Designing a minibinder against a DinB-like protein

A binder for this site must cover greasy surface without stranding polar groups that would otherwise be in water. The target, a DinB-like domain-containing protein from Anaerolineae, presents helices and loops in which aromatic rings and glycines lie close to histidines and charged side chains.

Target sequence: MATSKRAEDYIYRLAVDQRVIRRQLDGLQESDLFLQPQPRGNCANWVLGHIVQSRQDILRSLGLDVFWTEEEEAIYKFGSEPITSQDCPHLPLERLLNDMVRSEEMIVTRLQSITDDELDVLDDEETSLGKTINFQIWHEGYHTGQFEVLRQLSGVNDKVI

Starting binder sequence: MTEEEEKKRYEIMTGLSFAVRNMYYGTKGEDISREDLIEMIEFMFKEEGAPLDEETLEEFVEHLENLIEELKKQ

Predicted complex (target, then binder):
């Protein structure tokens, strides 16, 4: 049980996101992850990478060490170059899924012990840590929701899990 | 509005609706303020590189507020 109700909310939403992502990607081929919504939009590889990159920002906000290199983050951060094919710089699906699990474990471990007093600490712009984390987790939820549209691009109808 | 703009708006609303639903359940039914909804919408249109006018913003806010009201009835 987390010590803070806000932290329990964050943990719940991360768990839902991870479950949904796995279900939406189930049965897709690696090449399907590079299909883009028309007329423009980010492919599933980018969206998953952006979620994991954004989790590096959550780790930073929580005072934890990030584990992606600057080069890896640059592939997926806001404003990065579009990934339009498998020939573009990217991380493979296995890496992205493993890193999603690793980041969740690190974030959840910290969140289980974080207190409301710690979440109420303000940054230089008078924004509390809790507000920052809530926005970061909400942002992940937005991108998690995109996988339904991205899966439809592939036409896959077979589910393994 | 073009067909392309409609598709992008659909994509953005889909992600926003998912995030709002998850936030509602994670907070065990805590309200999401209109100001927070506006911030969320503005941020995602900017991140997606999609234009946002006042009419679209109001439409999106109303849709998300209606979603929250429907969740309360369950």
């Amino acid at each position: 049980m987390a010590t803070s109700k806000r932290a329990e909310d964050y943990i719940y939403r991360l768990a839902v996101d991870q479950r949904v992502i796995r279900r939406q990607l189930d049965g897709l081929q690696e090449s399907d992850l590079f299909l883009q919504p028309q007329p423009r939009g980010n492919c599933a590889n980018w969206v998953l990478g952006h979620i994991v990159q954004s989790r590096q920002d959550i780790l930073r906000s929580l005072g934890l060490d990030v584990f992606w290199t600057e080069e890896e983050e640059a592939i997926y951060k806001f404003g990065s170059e579009p990934i339009t094919s498998q020939d573009c710089p990217h991380l493979p699906l296995e890496r992205l899924l493993n890193d999603m699990v690793r980041s969740e474990e690190m974030i959840v471990t910290r969140l289980q012990s974080i207190t409301d007093d710690e979440l109420d600490v303000l940054d230089d712009e008078e924004t509390s840590l809790g507000k920052t984390i809530n926005f970061q987790i909400w942002h992940e939820g937005y991108h998690t929701g995109q996988f339904e549209v991205l899966r439809q691009l592939s036409g896959v109808n077979d589910k393994v899990i | 509005m073009t067909e392309e703009e409609e598709k992008k708006r659909y994509e953005i609303m889909t992600g926003l609706s998912f995030a709002v639903r998850n936030m509602y359940y994670g907070t065990k039914g805590e309200d999401i303020s209109r100001e927070d909804l506006i911030e969320m919408i503005e941020f995602m249109f900017k991140e997606e590189g999609a234009p946002l006018d006042e009419e679209t913003l109001e439409e999106f806010v109303e849709h998300l507020e209606n979603l929250i009201e429907e969740l309360k009835k369950q």

The 74-residue binder meets the site with its first two helices. Each candidate alters the incumbent, the best design so far, and is compared with it. All structures and outcomes here come from computation, not from the laboratory.

The predicted affinity conferred by L16Q and F18I falls far short of the incumbent's. In the first helix, the binder's Phe18 lies across the target's Val20, Gly141, Thr144 and Gly145, whereas Ile18 finds no stable contact. Gln16 keeps leucine's contact with target Trp138 but loses Tyr142. Glycines leave a helix surface exposed, and a flat ring probably covers it better than a short, branched chain, although either change could be responsible.

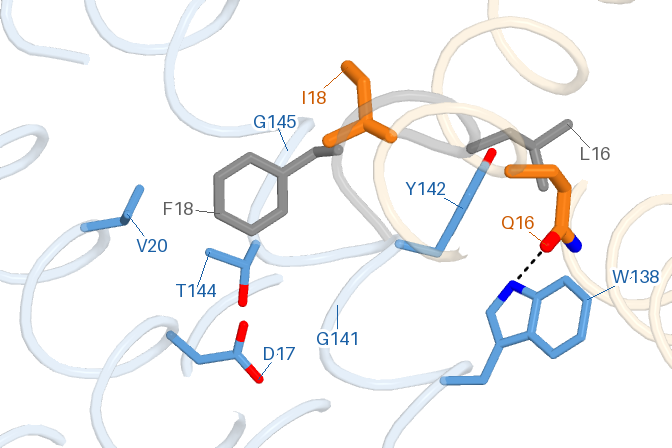
F18I and L16Q near target Trp138, Gly141, Tyr142 and Gly145, with old side chains gray, new ones orange and target residues blue. The close-ups each come from a single predicted structure, whose polar contacts are dashed; the text goes by what most predictions agree on, which may be fewer bonds.

The next candidate carries K28F and K46E and is predicted to be a looser binder than the incumbent. Binder position 28, in a loop, makes no lasting target contact as either residue, while Glu46 rests against target Phe78, which lysine only grazes. The binder's Glu11 loses target Pro37 and Val149, but these contacts offer no clear explanation.

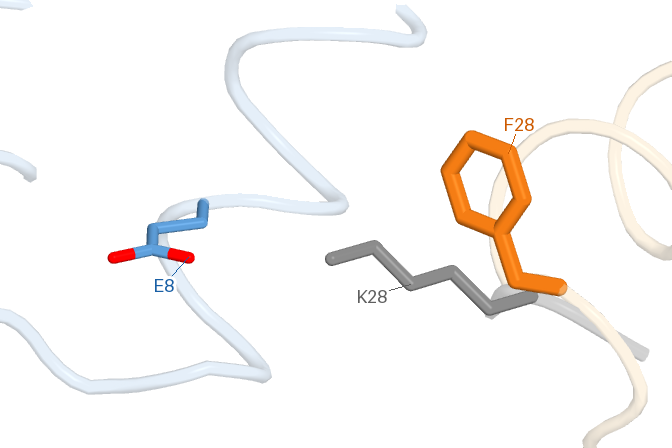
K28F, shown with target Glu8.

Bearing E47R and E48D, the binder is expected to bind with roughly unchanged strength, and the incumbent stays. In the second helix, Glu47 hydrogen-bonds to the target's His50, His139 and His143; of these bonds, Arg47 keeps only that to His139. Asp48 trades glutamate's hydrogen bonds to target Tyr142 and Gln146 for a salt bridge with Arg40. These polar partners appear exchangeable, unless the two changes offset each other.

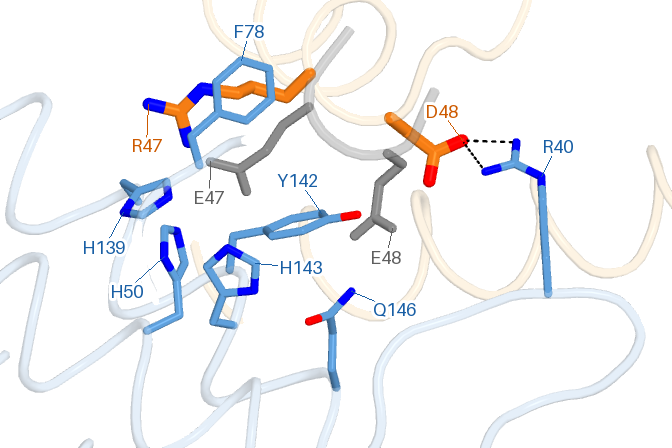
E47R and E48D among target Arg40, His50, His139, Tyr142, His143 and Gln146.

With F18N and M44S, computed affinity trails the incumbent's by a wide margin. The binder's Asn18 hydrogen-bonds to the backbone of target Gly141 and touches Gly145, but gives up Val20 and Thr144. Met44, in the second helix, reaches the target's Trp138, His139 and Tyr142, whereas serine reaches only Tyr142. A new hydrogen bond seems poor compensation for so much lost nonpolar contact.

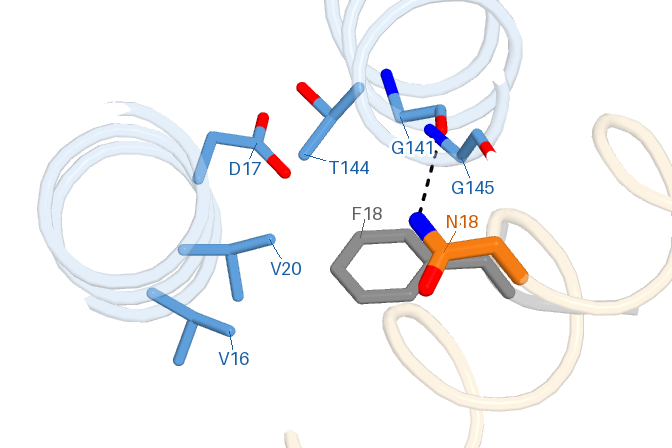
F18N beside target Val20, Gly141, Thr144 and Gly145.

Combining T14R with E48D gives a looser binder in the prediction. Arg14, replacing a first-helix threonine that scarcely reaches the target, forms a salt bridge with target Glu148. The binder's Asp48 again pairs with target Arg40 at the expense of Tyr142 and Gln146. Since E48D is tolerated alongside E47R, it cannot simply be blamed here. Added salt bridges evidently do not guarantee a gain.

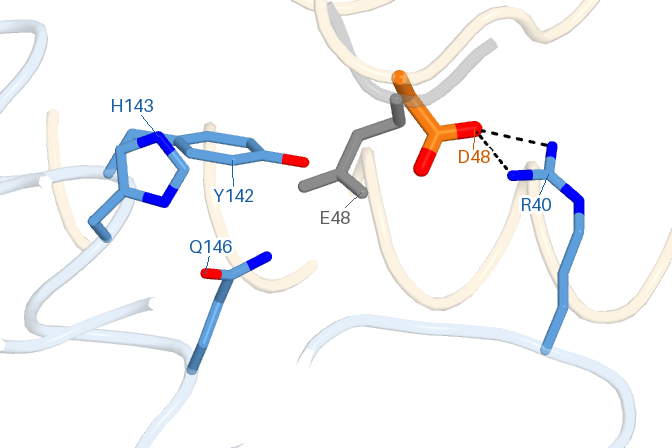
E48D with target Arg40, Tyr142, His143 and Gln146.

Carrying A19K and M40Q, the binder is predicted to bind far less strongly. In the incumbent, Ala19 of the first helix nestles among the target's Trp138, Gly141 and Tyr142, and Met40 of the second leans on Trp138. The candidate cannot be placed reliably on the target, so its contacts are unknown. A long, charged lysine plausibly does not fit the alanine's space.

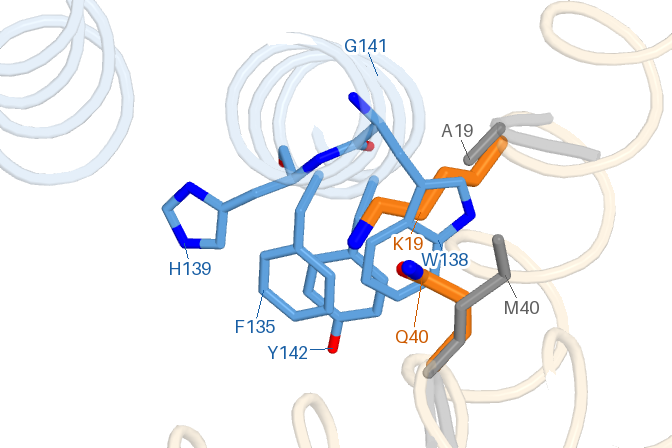
A19K and M40Q laid onto the earlier design's pose, near target Trp138, Gly141 and Tyr142.

The modelled affinity with A19V and M44K is far below the incumbent's. The binder's Val19 keeps alanine's neighbors. Lys44 still lies along target Trp138 and Tyr142 but loses His139, and the binder's Glu47 loses its bond to target His50. Valine may crowd a tight space, or lysine may bring charge where methionine's neutral chain is better suited.

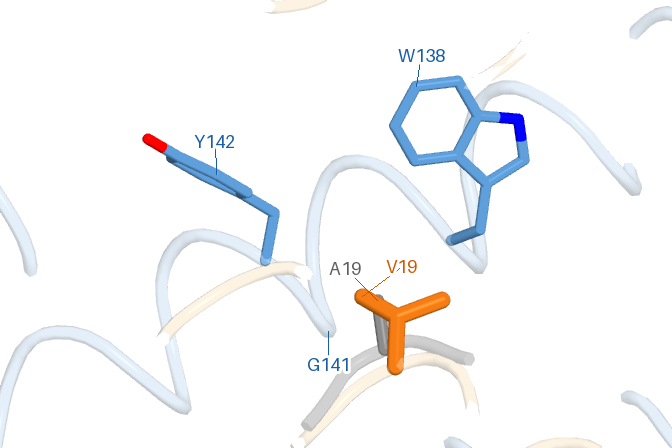
A19V against target Trp138, Gly141 and Tyr142.

Next come L16M and F18W, which yield a binder predicted to be looser than the incumbent. The binder's Trp18 covers the same target residues as phenylalanine and also reaches Ile161, while Met16 keeps Tyr142 but loses Trp138. The setback is smaller than with isoleucine or asparagine at position 18, consistent with a preference for a ring, though the accompanying changes differ.

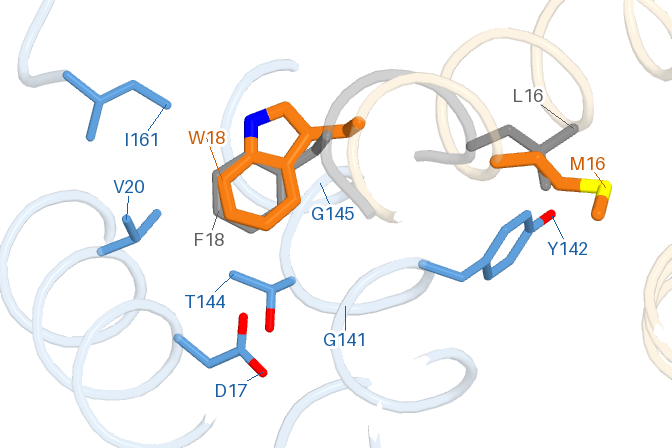
F18W and L16M with target Val20, Gly141, Tyr142, Thr144, Gly145 and Ile161.

With E4M and E39S in place, the binder is expected to hold the target less strongly. Met4, near the start of the first helix, touches target Pro39 just as glutamate does. In the second helix, Ser39 loses glutamate's contact with target Phe135. That loss may matter, and the more hydrophobic residue at position 4 finds no new partner.

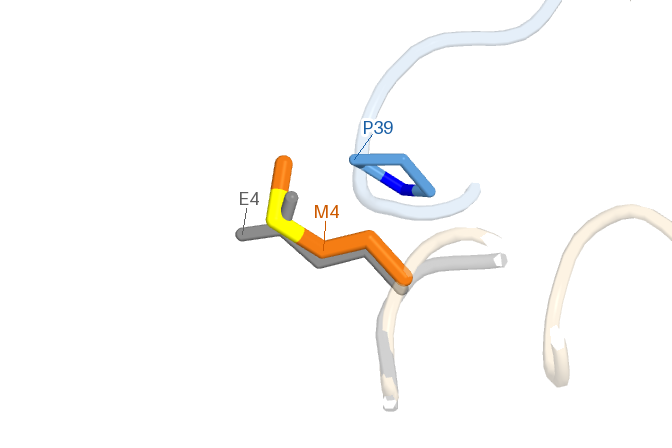
E4M next to target Pro39.

The affinity computed for K8D and F18L lags far behind the incumbent's. In the first helix, Asp8 forms a salt bridge with target Arg40, which lysine merely brushes. The binder's Leu18, however, keeps only Gly145 from the target patch that phenylalanine covers. Leucine is hydrophobic too, so the ring's breadth and flatness probably count.

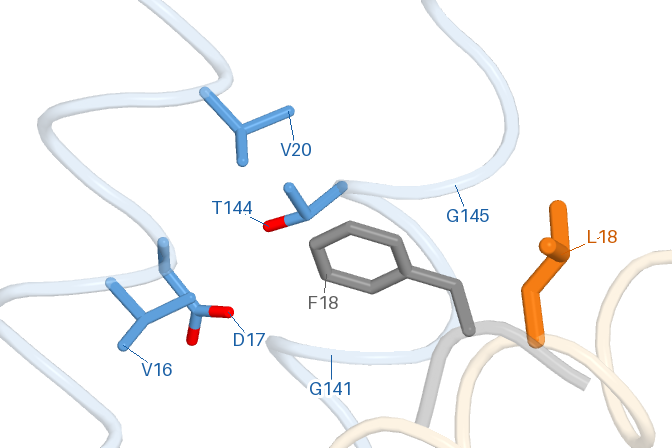
F18L beside target Val20, Gly141, Thr144 and Gly145.

The candidate with F43I and E47D is a much looser binder by prediction. In the second helix, Phe43 spans the target's Phe135 and His139, but isoleucine touches only Phe135. The binder's Asp47, a carbon shorter than glutamate, keeps target Phe78 and loses every histidine hydrogen bond. Both changes withdraw from His139, and their costs cannot be separated.

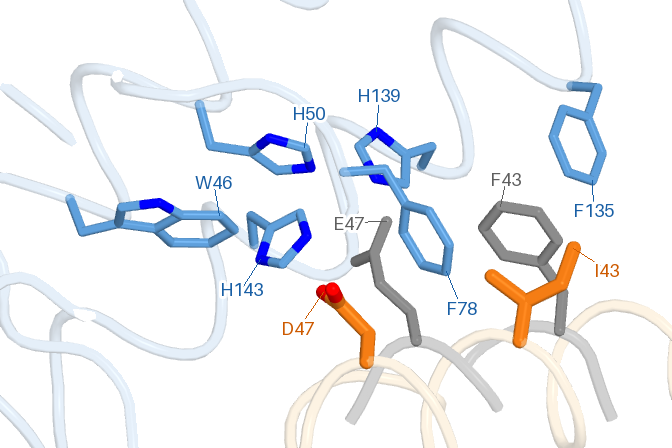
E47D and F43I near target His50, Phe78, Phe135, His139 and His143.

Bearing Y25L and E47V, the binder is predicted to bind more strongly, and it becomes the incumbent. Leu25, in the first helix, meets target Tyr12 as tyrosine does. The binder's Val47 keeps target Phe78 without any histidine bonds, while Phe43 gains target Trp138 and Asn22 hydrogen-bonds to the backbone of target Arg13. The histidine bonds are therefore dispensable here, which suggests that F43I, or an aspartate's unpaired charge, explains the previous result.

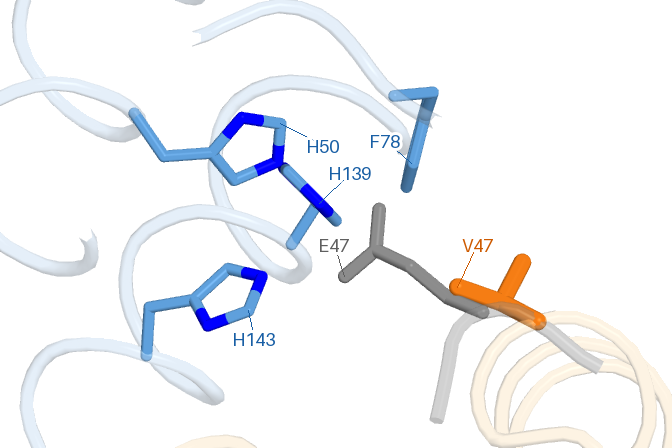
E47V with target His50, Phe78, His139 and His143.

The predicted affinity conferred by L16I and F43A trails the new incumbent's badly. The binder's Leu16 contacts target Tyr142 and Phe43 contacts Phe135 and Trp138, but with both replaced, no dependable binding arrangement emerges. Removing the ring probably leaves a gap against the aromatic surface, and isoleucine's branching may also disturb the first helix.

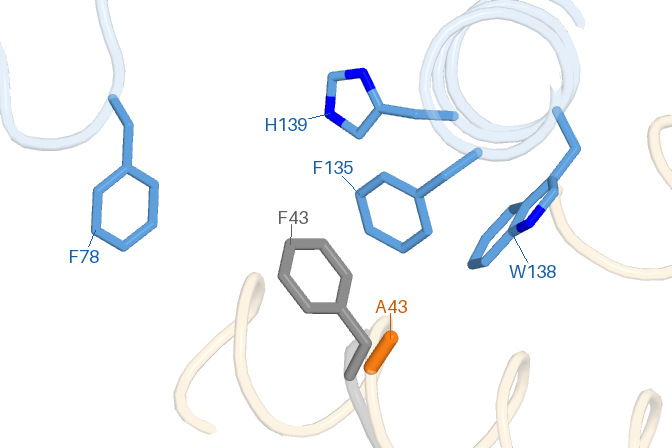
F43A with target Phe78, Phe135, Trp138 and His139.

When M23K and E39Q are evaluated, the modelled binder is far looser than the incumbent. Met23, in the first helix, lies against the target's Arg13 and Trp138. Lysine gains a hydrogen bond to target Asn134 but loses Trp138 and puts a positive charge beside Arg13. Binder position 39 has no stable contact before or after, so repulsion and lost packing at position 23 are the likelier causes.

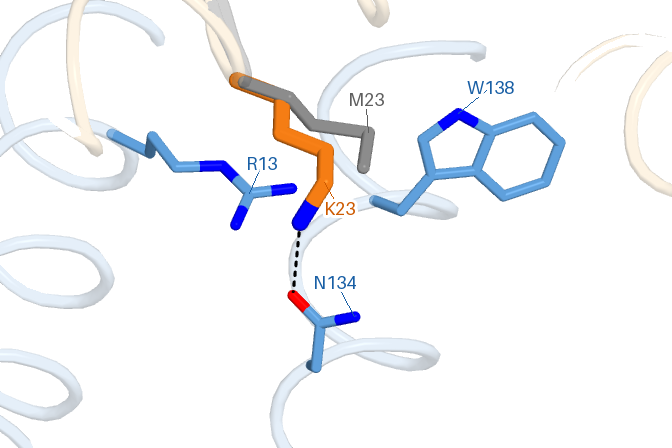
M23K among target Arg13, Asn134 and Trp138.

With E11R and V47E, the binder is expected to bind more strongly, and it takes over as incumbent, retaining Leu25. In the first helix, Arg11 keeps glutamate's contact with target Pro37, adds Val149 and hydrogen-bonds to the backbone of Gln38. Arginine suits such a loop, offering a long stem for packing and a tip that donates hydrogen bonds. The binder's restored Glu47 bonds again to target His139 and His143. Either change may supply the gain.

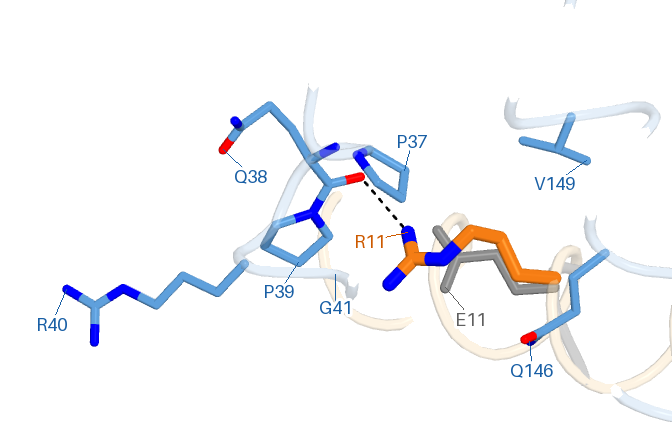
E11R with target Pro37, Gln38, Pro39 and Val149.

The computed affinity with G15A and M40Q falls below the incumbent's. In the first helix, Ala15 presses on target Tyr142, which glycine hardly touches, and the binder's Gln40 hydrogen-bonds to target Trp138. Meanwhile the binder's Arg11, Asn22 and Leu25 lose target Val149, Arg13 and Tyr12, respectively. The added methyl may displace the helix, though M40Q could also contribute. This milder setback points to Lys19 as the larger problem in the earlier M40Q candidate.

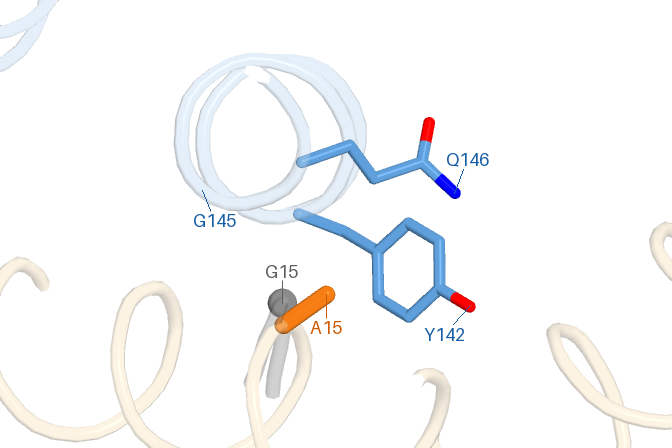
G15A facing target Tyr142, Gly145 and Gln146.

Introducing N22V and M44A produces a binder predicted to be looser. In the first helix, Val22 keeps asparagine's contact with target Arg13 and adds Val16. The binder's Ala44, like serine before it, retains target Tyr142 but cannot reach Trp138 or His139. The lost methionine packing probably outweighs anything valine adds.

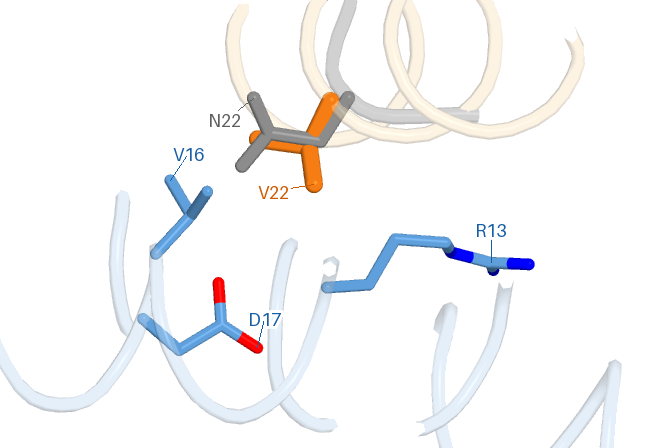
N22V beside target Arg13, Val16 and Asp17.

Carrying K8Q and I41V, the binder is modelled to bind less strongly. Its Gln8 only skims target Pro39 and Arg40, and neither Lys8 nor either residue at position 41, in the second helix, holds a target contact. The binder's Met23 loses target Trp138, perhaps through an internal shift, but the contacts do not settle the cause.

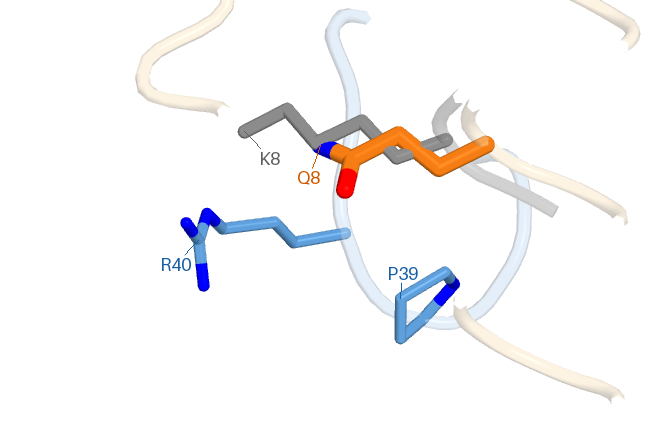
K8Q near target Pro39 and Arg40.

The best design overall carries E11R and Y25L, with position 47 back at glutamate. It is predicted to bind better than the starting design, and its interface is modelled with confidence.

Final binder sequence: MTEEEEKKRYRIMTGLSFAVRNMYLGTKGEDISREDLIEMIEFMFKEEGAPLDEETLEEFVEHLENLIEELKKQ

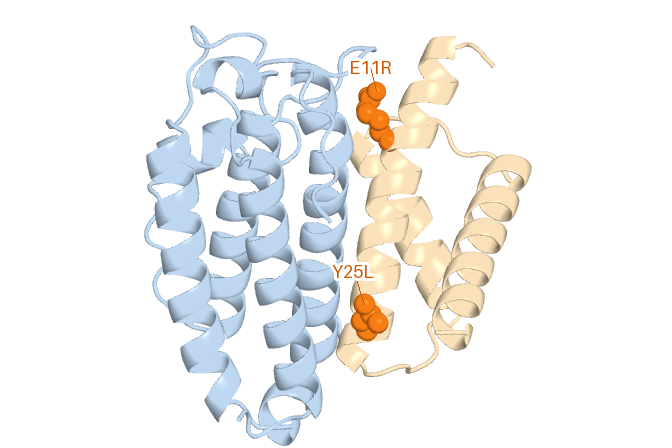
The final complex, with the target pale blue, the binder pale orange and side chains that differ from the start as orange spheres.

Because the changes come in pairs, preferences at single positions remain inferences. The predictions favor a core of aromatic and nonpolar binder residues: Phe18 over the target's Gly141 and Gly145, Phe43 against Phe135 and Trp138, and Met44 along Trp138, His139 and Tyr142. The binder's Leu16, Met23 and Met40 extend this cover, while positions 15 and 19 appear best kept small.

Around that core, the predictions favor binder Arg11 at the target's Pro37 and Gln38, and Leu25 against Tyr12. The binder's Glu47 and Glu48 supply hydrogen bonds, but both can be replaced in some combinations. The changes to avoid are removing the rings at binder positions 18 and 43, shortening Met44, placing lysine at 19, 23 or 44, and giving up nonpolar packing for a hydrogen bond or salt bridge.